Designing a nanobody against a YbhB/YbcL family protein

A loop tyrosine, beside a helix proline and a glutamate, marks this site on a YbhB/YbcL family Raf kinase inhibitor-like protein from Actinomycetota. All structures and binding effects here are computed, not measured.

Target: MDLSSTSITPGSYIAMTHAEPGVGGQNISPELSWTPGPEGTASYTITCFDPDAPTGSGWWHWVVTDIPAEVTSLAEGADLPDGARSWTNDYGYSGWGGPWPPPGPAHHYEFRVFAVGVPRLDVPDDASCASARLTLSFNTLAEAGFTALFANPAS

Starting nanobody: QVQLQESGGGLVQAGGSLRLSCAASGRTSSLGAMGWFRQAPGKEREFVAAVRGGIGGPYNADSVKGRFTISRDNAKNTVSLQMNSLKPEDTAVYYCAAARSGTIRIELYKYWGQGTQVTVSS

A model of the two together, with the target as the first chain:
Amino acid sequence: MDLSSTSITPGSYIAMTHAEPGVGGQNISPELSWTPGPEGTASYTITCFDPDAPTGSGWWHWVVTDIPAEVTSLAEGADLPDGARSWTNDYGYSGWGGPWPPPGPAHHYEFRVFAVGVPRLDVPDDASCASARLTLSFNTLAEAGFTALFANPAS
Amino acid sequence: QVQLQESGGGLVQAGGSLRLSCAASGRTSSLGAMGWFRQAPGKEREFVAAVRGGIGGPYNADSVKGRFTISRDNAKNTVSLQMNSLKPEDTAVYYCAAARSGTIRIELYKYWGQGTQVTVSS
Repeated sequence: MDLSSTSITPGSYIAMTHAEPGVGGQNISPELSWTPGPEGTASYTITCFDPDAPTGSGWWHWVVTDIPAEVTSLAEGADLPDGARSWTNDYGYSGWGGPWPPPGPAHHYEFRVFAVGVPRLDVPDDASCASARLTLSFNTLAEAGFTALFANPAS
Repeated sequence: QVQLQESGGGLVQAGGSLRLSCAASGRTSSLGAMGWFRQAPGKEREFVAAVRGGIGGPYNADSVKGRFTISRDNAKNTVSLQMNSLKPEDTAVYYCAAARSGTIRIELYKYWGQGTQVTVSS
């Protein structure tokens, strides 16, 4: 299993077009593509998490669960496929919330894909990203990811 | 399905104020942004302001920053645009719009109202 992007080169800086408008970005979700998971994969989950956020518990930028097993990519800025669930990010709105770190060192943005053994996670629609991630941990068959960087231009 | 309905447009003197409202109905829980775009005669439709939930908050185009304030009433599923210090250049049809992401790019806004006319006389 492997995760790649035409929008983001692994290990490199995320372009301003994907950043949160608070830092001057356009908040456009990046393109992501992945190779199929192992036999028994019934759905996929995509996450973007910043462990460097000064919250004591990181920052959930993106959580998308229940992506149909026939889907192996999300286009840049596209609506999600039917059946997928978009979660409220830690900014407090649905879907992708781009980088908006405080001035200082670059933050790490962890993009991950999970091959999930059930078609729909047993998590209420109004649960937190952390709750979804917990239930995800019990249903994951395989995972892959890459890390990218972003620093506030005022740094 | 999301349906958007604008209200509050009209004629106002330069320097005056108007408040636009947009009521959203249907499957609104998956919306990432709601906002306002405008189209003056002979011009392309342009971004005015959008609001996202939580600390993502409001975002205004530079041309209206300091004069326009966007706000959301989650209990009523409405978004309002308070327009102060209006100029003749603000004359346009104002459209309420919504996207399933927190974007400010017009091509990613999939749900649109019918538009409401704002006319600012000198």

Numbering is sequential along each chain. Initially, the nanobody's CDR2 loop meets target Glu20, Pro21 and Tyr93, while CDR3 follows target Gln26 to Ile28. Each trial modifies the reference, the best design so far, and substitutions are always in the binder.

Q: Trial 1 changes glycine 102, whose backbone hydrogen-bonds to target Asn27, to phenylalanine, and arginine 105, against target Gln26 and Ile28, to lysine. Where does this variant stand?

A: Behind the reference in predicted binding. No reliable bound structure emerges to explain why.

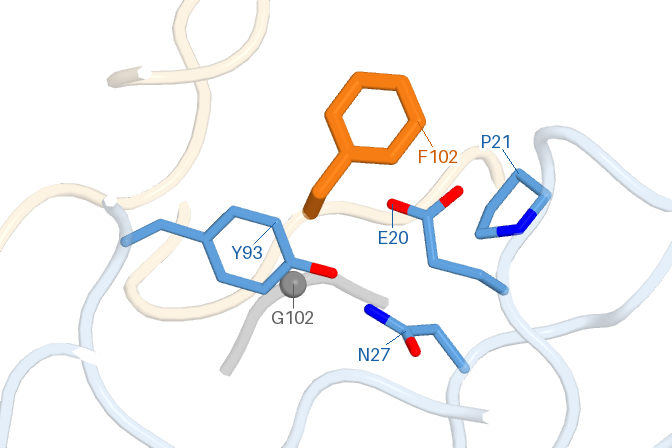
Glycine 102 to phenylalanine (old in gray, new in orange), with target Pro21, Asn27 and Tyr93 in blue. Dashes in these pictures mark polar contacts in a single prediction; the text counts only contacts that most of the models share.

Q: Trial 2 changes leucine 31, grazing target Ser94, to tryptophan, and glycine 102, bonded to target Asn27, to serine. Is that a step backward?

A: Yes, predicted binding worsens. The binder's placement is uncertain, and neither substitution can be blamed alone.

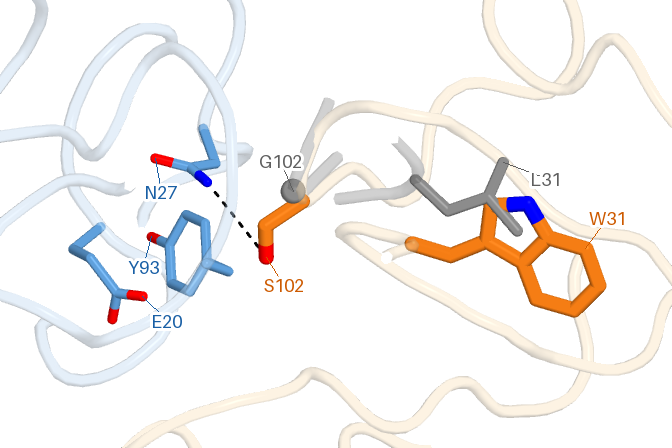
Glycine 102 to serine and leucine 31 to tryptophan, with target Asn27 and Tyr93.

Q: Trial 3 changes serine 101, brushing target Ser94, to glutamine, and glycine 102, bonded to target Asn27, to phenylalanine. Any binding penalty?

A: Yes, a predicted penalty, with no dependable contacts to interpret.

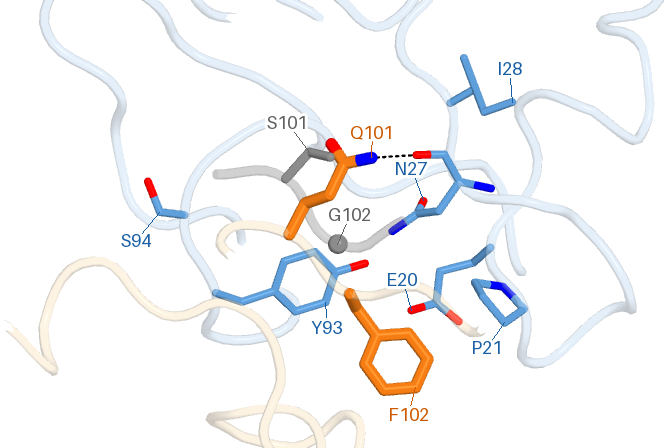
Glycine 102 to phenylalanine and serine 101 to glutamine, with target Tyr93 and Ser94.

Q: Binder Arg52 forms a salt bridge with target Glu20 and rests on Pro21 and Tyr93. Trial 4 combines arginine 52 to lysine with serine 101 to glutamine, near target Ser94. How would affinity compare?

A: Lower predicted affinity than the reference. The complex is too uncertain to suggest a cause.

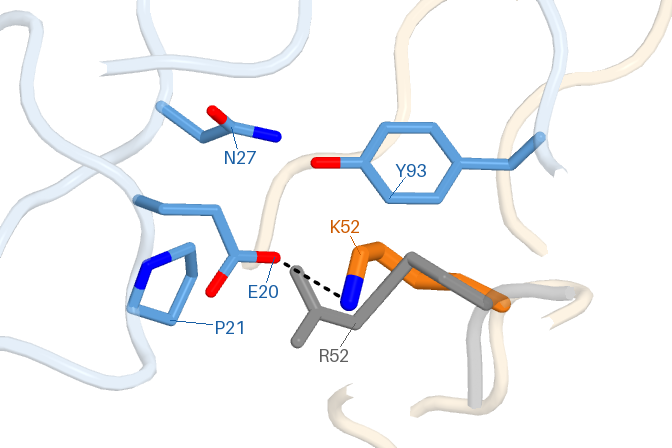
Arginine 52 to lysine, with target Glu20, Pro21 and Tyr93.

Q: Binder Ile55 touches target Trp59 and Tyr91, sharing a backbone hydrogen bond with the latter. Trial 5 changes isoleucine 55 to proline, plus marginal contacts: serine 30 to asparagine, glycine 54 to alanine and glycine 56 to threonine. Where does it stand?

A: Predicted to trail the reference, without a trustworthy placement. Proline cannot donate a backbone hydrogen bond, which may contribute.

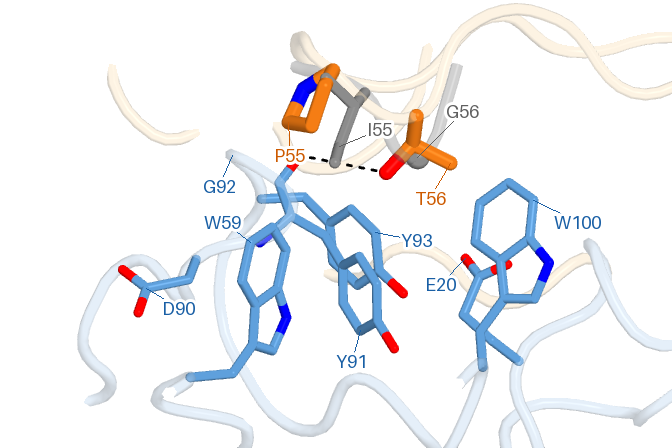
Isoleucine 55 to proline and glycine 56 to threonine, with target Trp59 and Tyr91.

Q: Trial 6 combines arginine 52 to lysine, serine 101 to glutamine and glycine 102 to phenylalanine with glycine 56 to alanine. Binder Gly56 only skims target Glu20, Tyr91 and Tyr93. A step backward?

A: No, a large predicted step forward, and all four enter the reference. Phe102 keeps its backbone bond and covers target Pro21 and Tyr93, rings that suit an aromatic partner. Gln101 hydrogen-bonds to the target backbone at Gly77 and Ala78. Ala56 rests on target Gly92 and Tyr93, bonding backbone to backbone with Gly92. Lys52 retains target Glu20 and Tyr93, while Ile55 leaves target Trp59 and Tyr91 for Gly92. Three of these substitutions appear in earlier losing pairs, so they may depend on one another or on Ala56.

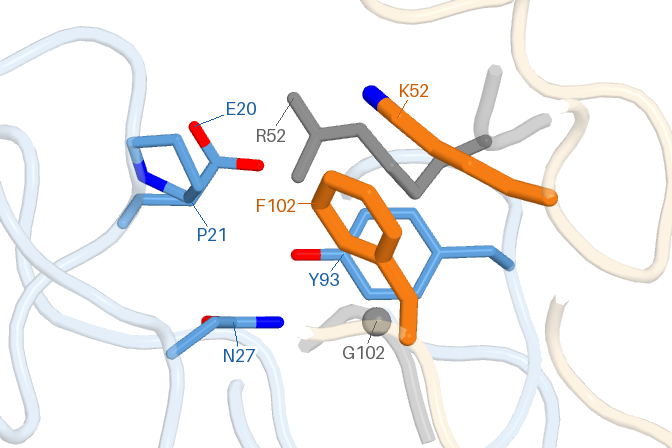
Glycine 102 to phenylalanine and arginine 52 to lysine, with target Glu20, Pro21 and Tyr93.

Q: Trial 7 changes arginine 100, salt-bridged to target Asp79, to histidine, and arginine 105, now hydrogen-bonded to target Thr17 and Gln26 and touching Ile28, to lysine. Any penalty?

A: None; it's a predicted bonus, and both are kept. His100 still touches target Asp79, and Lys105 target Ile28, but the salt bridge and hydrogen bonds vanish. The contacts don't explain the gain.

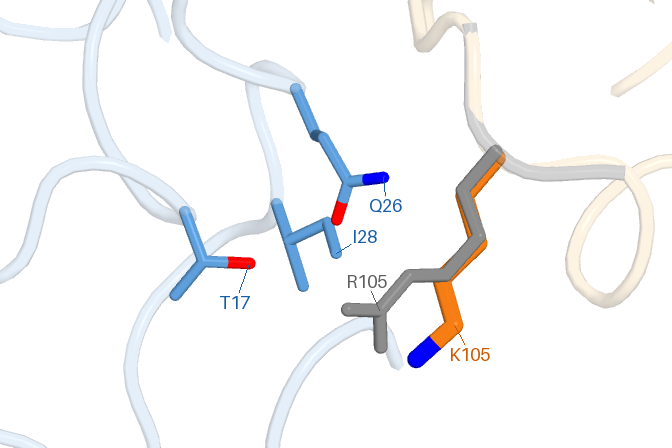
Arginine 105 to lysine, with target Thr17, Gln26 and Ile28.

Q: For trial 8, imagine lysine 105 to glutamate and leucine 108 to isoleucine. Both old residues touch target Ile28, the leucine also Gly77. How would affinity compare?

A: Lower, as computed. Glu105 stays on target Ile28, but Ile108 loses it, and Ala56 loses its bond to target Gly92. Isoleucine's earlier branching may fit less well.

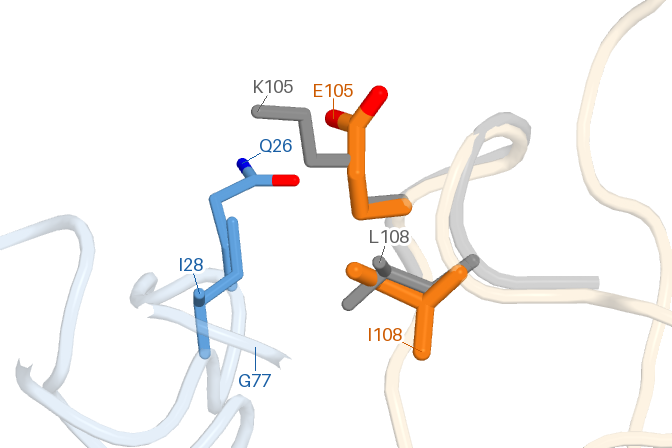
Lysine 105 to glutamate and leucine 108 to isoleucine, with target Ile28 and Gly77.

Q: Trial 9 changes glycine 53, scarcely reaching target Gly92 and Tyr93, to leucine, and lysine 105, on target Ile28, to tyrosine. Where does that leave binding?

A: Far behind the reference in the prediction, with no convincing complex. Added bulk at either position might crowd the interface.

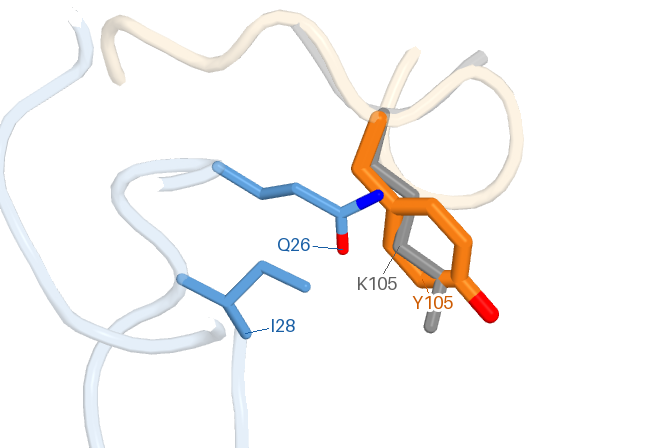
Lysine 105 to tyrosine, with target Gln26 and Ile28.

Q: Trial 10 changes isoleucine 55, packed against and backbone-bonded to target Gly92, to lysine, and isoleucine 106, without lasting target contact, to serine. A step backward?

A: No, a predicted step forward, and both carry over. Lys55 only grazes target Gly92, Ser106 stays clear, and Lys52 loses its salt bridge to target Glu20. These contacts leave the improvement unexplained.

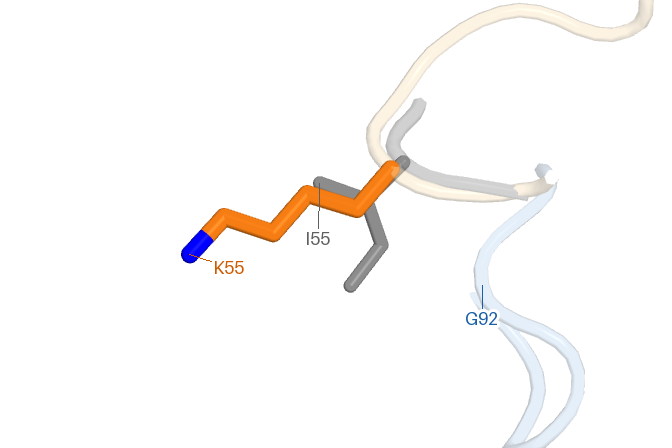
Isoleucine 55 to lysine, with target Gly92.

Q: Trial 11 changes histidine 100, on target Asp79, to lysine, and glutamine 101, bonded to target Gly77 and Ala78, to leucine. Any penalty?

A: Yes, a modelled penalty. Lys100 still touches target Asp79 and the bridge to target Glu20 returns, but leucine cannot make glutamine's hydrogen bonds, a likely cost.

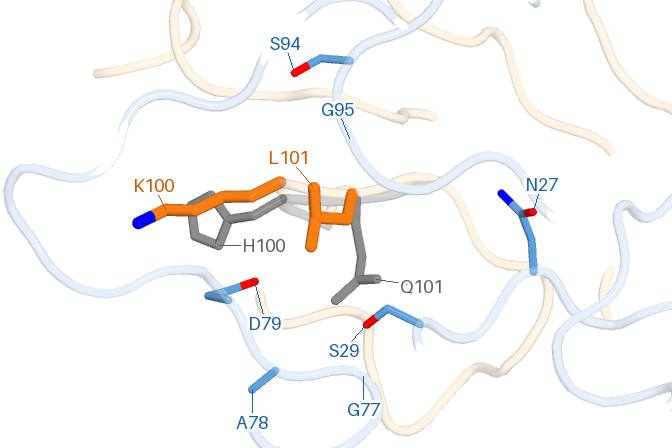
Glutamine 101 to leucine and histidine 100 to lysine, with target Gly77, Ala78 and Asp79.

Q: Trial 12 changes lysine 52, on target Tyr93, to arginine, and tyrosine 59, which touches target Pro21 and hydrogen-bonds to its backbone, to isoleucine. How would affinity compare?

A: It is expected to be lower. Arg52 restores the bridge to target Glu20, while Ile59 touches target Pro21 without bonding. The missing hydroxyl may outweigh the bridge.

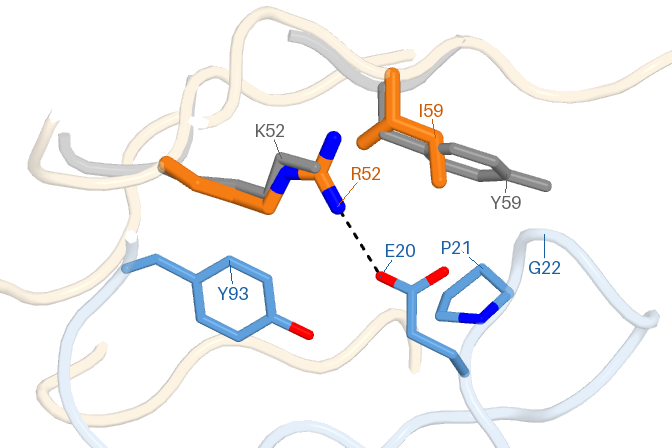
Lysine 52 to arginine and tyrosine 59 to isoleucine, with target Glu20 and Pro21.

Q: Trial 13 changes lysine 52, on target Tyr93, to arginine, and glutamine 101, bonded to target Gly77 and Ala78, to threonine. Where does this pair stand?

A: Far behind in predicted binding. Arg52 again bridges to target Glu20, but Thr101 bonds to the backbone of target Ser94 instead, and binder Ile104 loses its backbone bond to target Gln26. Threonine is probably too short for glutamine's partners.

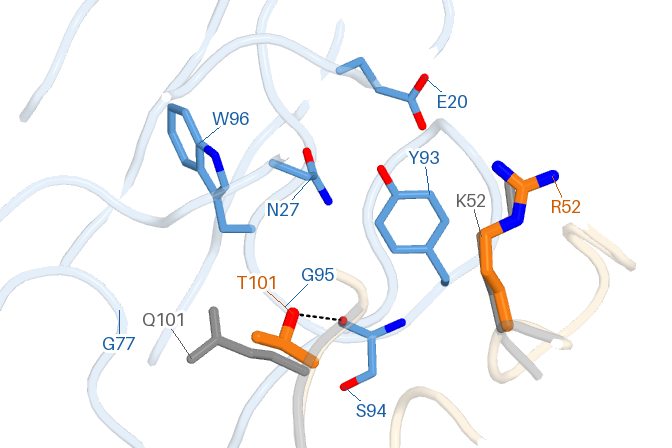
Glutamine 101 to threonine and lysine 52 to arginine, with target Glu20, Gly77 and Ser94.

Q: Trial 14 changes phenylalanine 102, on target Pro21 and Tyr93, to tyrosine, and threonine 103, bonded to target Gln26's backbone, to tyrosine. A step backward?

A: Yes, predicted binding worsens greatly. Tyr102 keeps phenylalanine's contacts, but Tyr103 switches to target Ile28 and Gly77. Gln101 loses its bond to target Gly77, and Ile104 its bond to target Gln26, suggesting that bulk at 103 disturbs the loop.

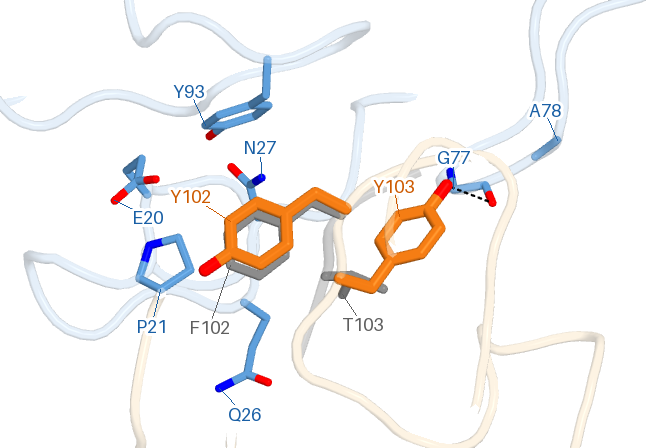
Phenylalanine 102 and threonine 103 to tyrosine, with target Pro21, Gln26 and Gly77.

Q: Trial 15 changes histidine 100 to lysine, glutamine 101 to leucine, phenylalanine 102 to asparagine and isoleucine 104 to valine. The old residues' partners include target Pro21, Gln26, Gly77 to Asp79, and Tyr93. Any penalty?

A: Yes, a large predicted one, with no reliable placement. Losing both glutamine's amide and hydrophobic surface is a plausible cause.

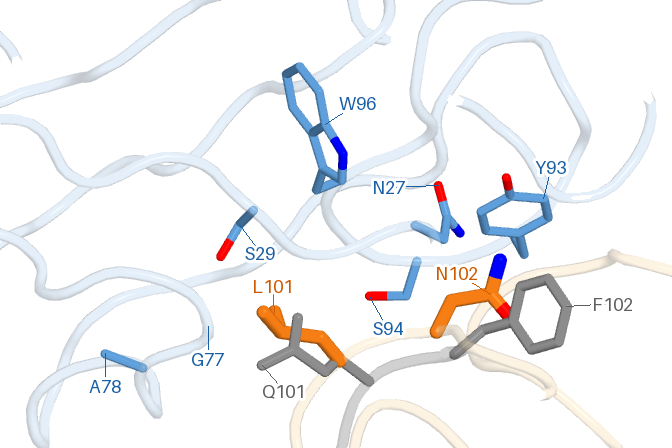
Phenylalanine 102 to asparagine and glutamine 101 to leucine, with target Gly77, Ala78 and Tyr93.

Q: Trial 16 changes phenylalanine 102, on target Pro21 and Tyr93, to leucine, and leucine 108, on target Ile28 and Gly77, to threonine. How would affinity compare?

A: Far lower predicted affinity. The bound arrangement is uncertain, but both smaller side chains probably bury less hydrophobic surface.

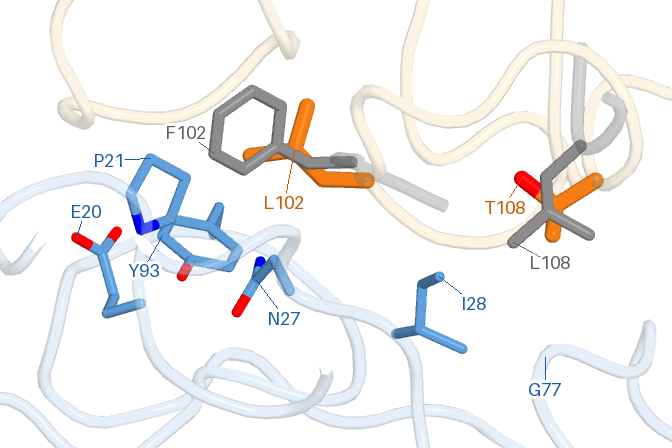
Phenylalanine 102 to leucine and leucine 108 to threonine, with target Pro21, Ile28 and Tyr93.

The best design is that of trial 10, confidently modelled and predicted to bind far better than the start: QVQLQESGGGLVQAGGSLRLSCAASGRTSSLGAMGWFRQAPGKEREFVAAVKGGKAGPYNADSVKGRFTISRDNAKNTVSLQMNSLKPEDTAVYYCAAAHQFTIKSELYKYWGQGTQVTVSS

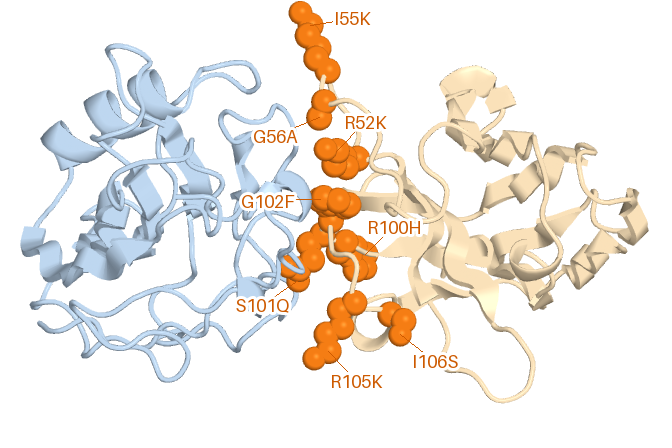
The final complex, target pale blue and binder pale orange, with side chains that differ from the start as orange spheres.

The predictions favor a CDR3 that combines hydrophobic packing with bonds to the target's backbone. That means phenylalanine at 102 over target Pro21 and Tyr93, a long amide at 101 reaching target Gly77 and Ala78, and small, polar Thr103 beside hydrophobic Ile104 along target Gln26. Binder Lys105 and Leu108 cover target Ile28, while His100 touches target Asp79 and Lys110 pairs with its charge. In CDR2, they favor Lys52 and small Ala56 against target Tyr93, and Tyr59 bonding to target Pro21.

They disfavor short or nonpolar residues at 101, smaller ones at 102 or 108, bulk at 103, and giving up hydrogen bonds to regain the bridge to target Glu20. Every trial combines substitutions, so these preferences remain inferences.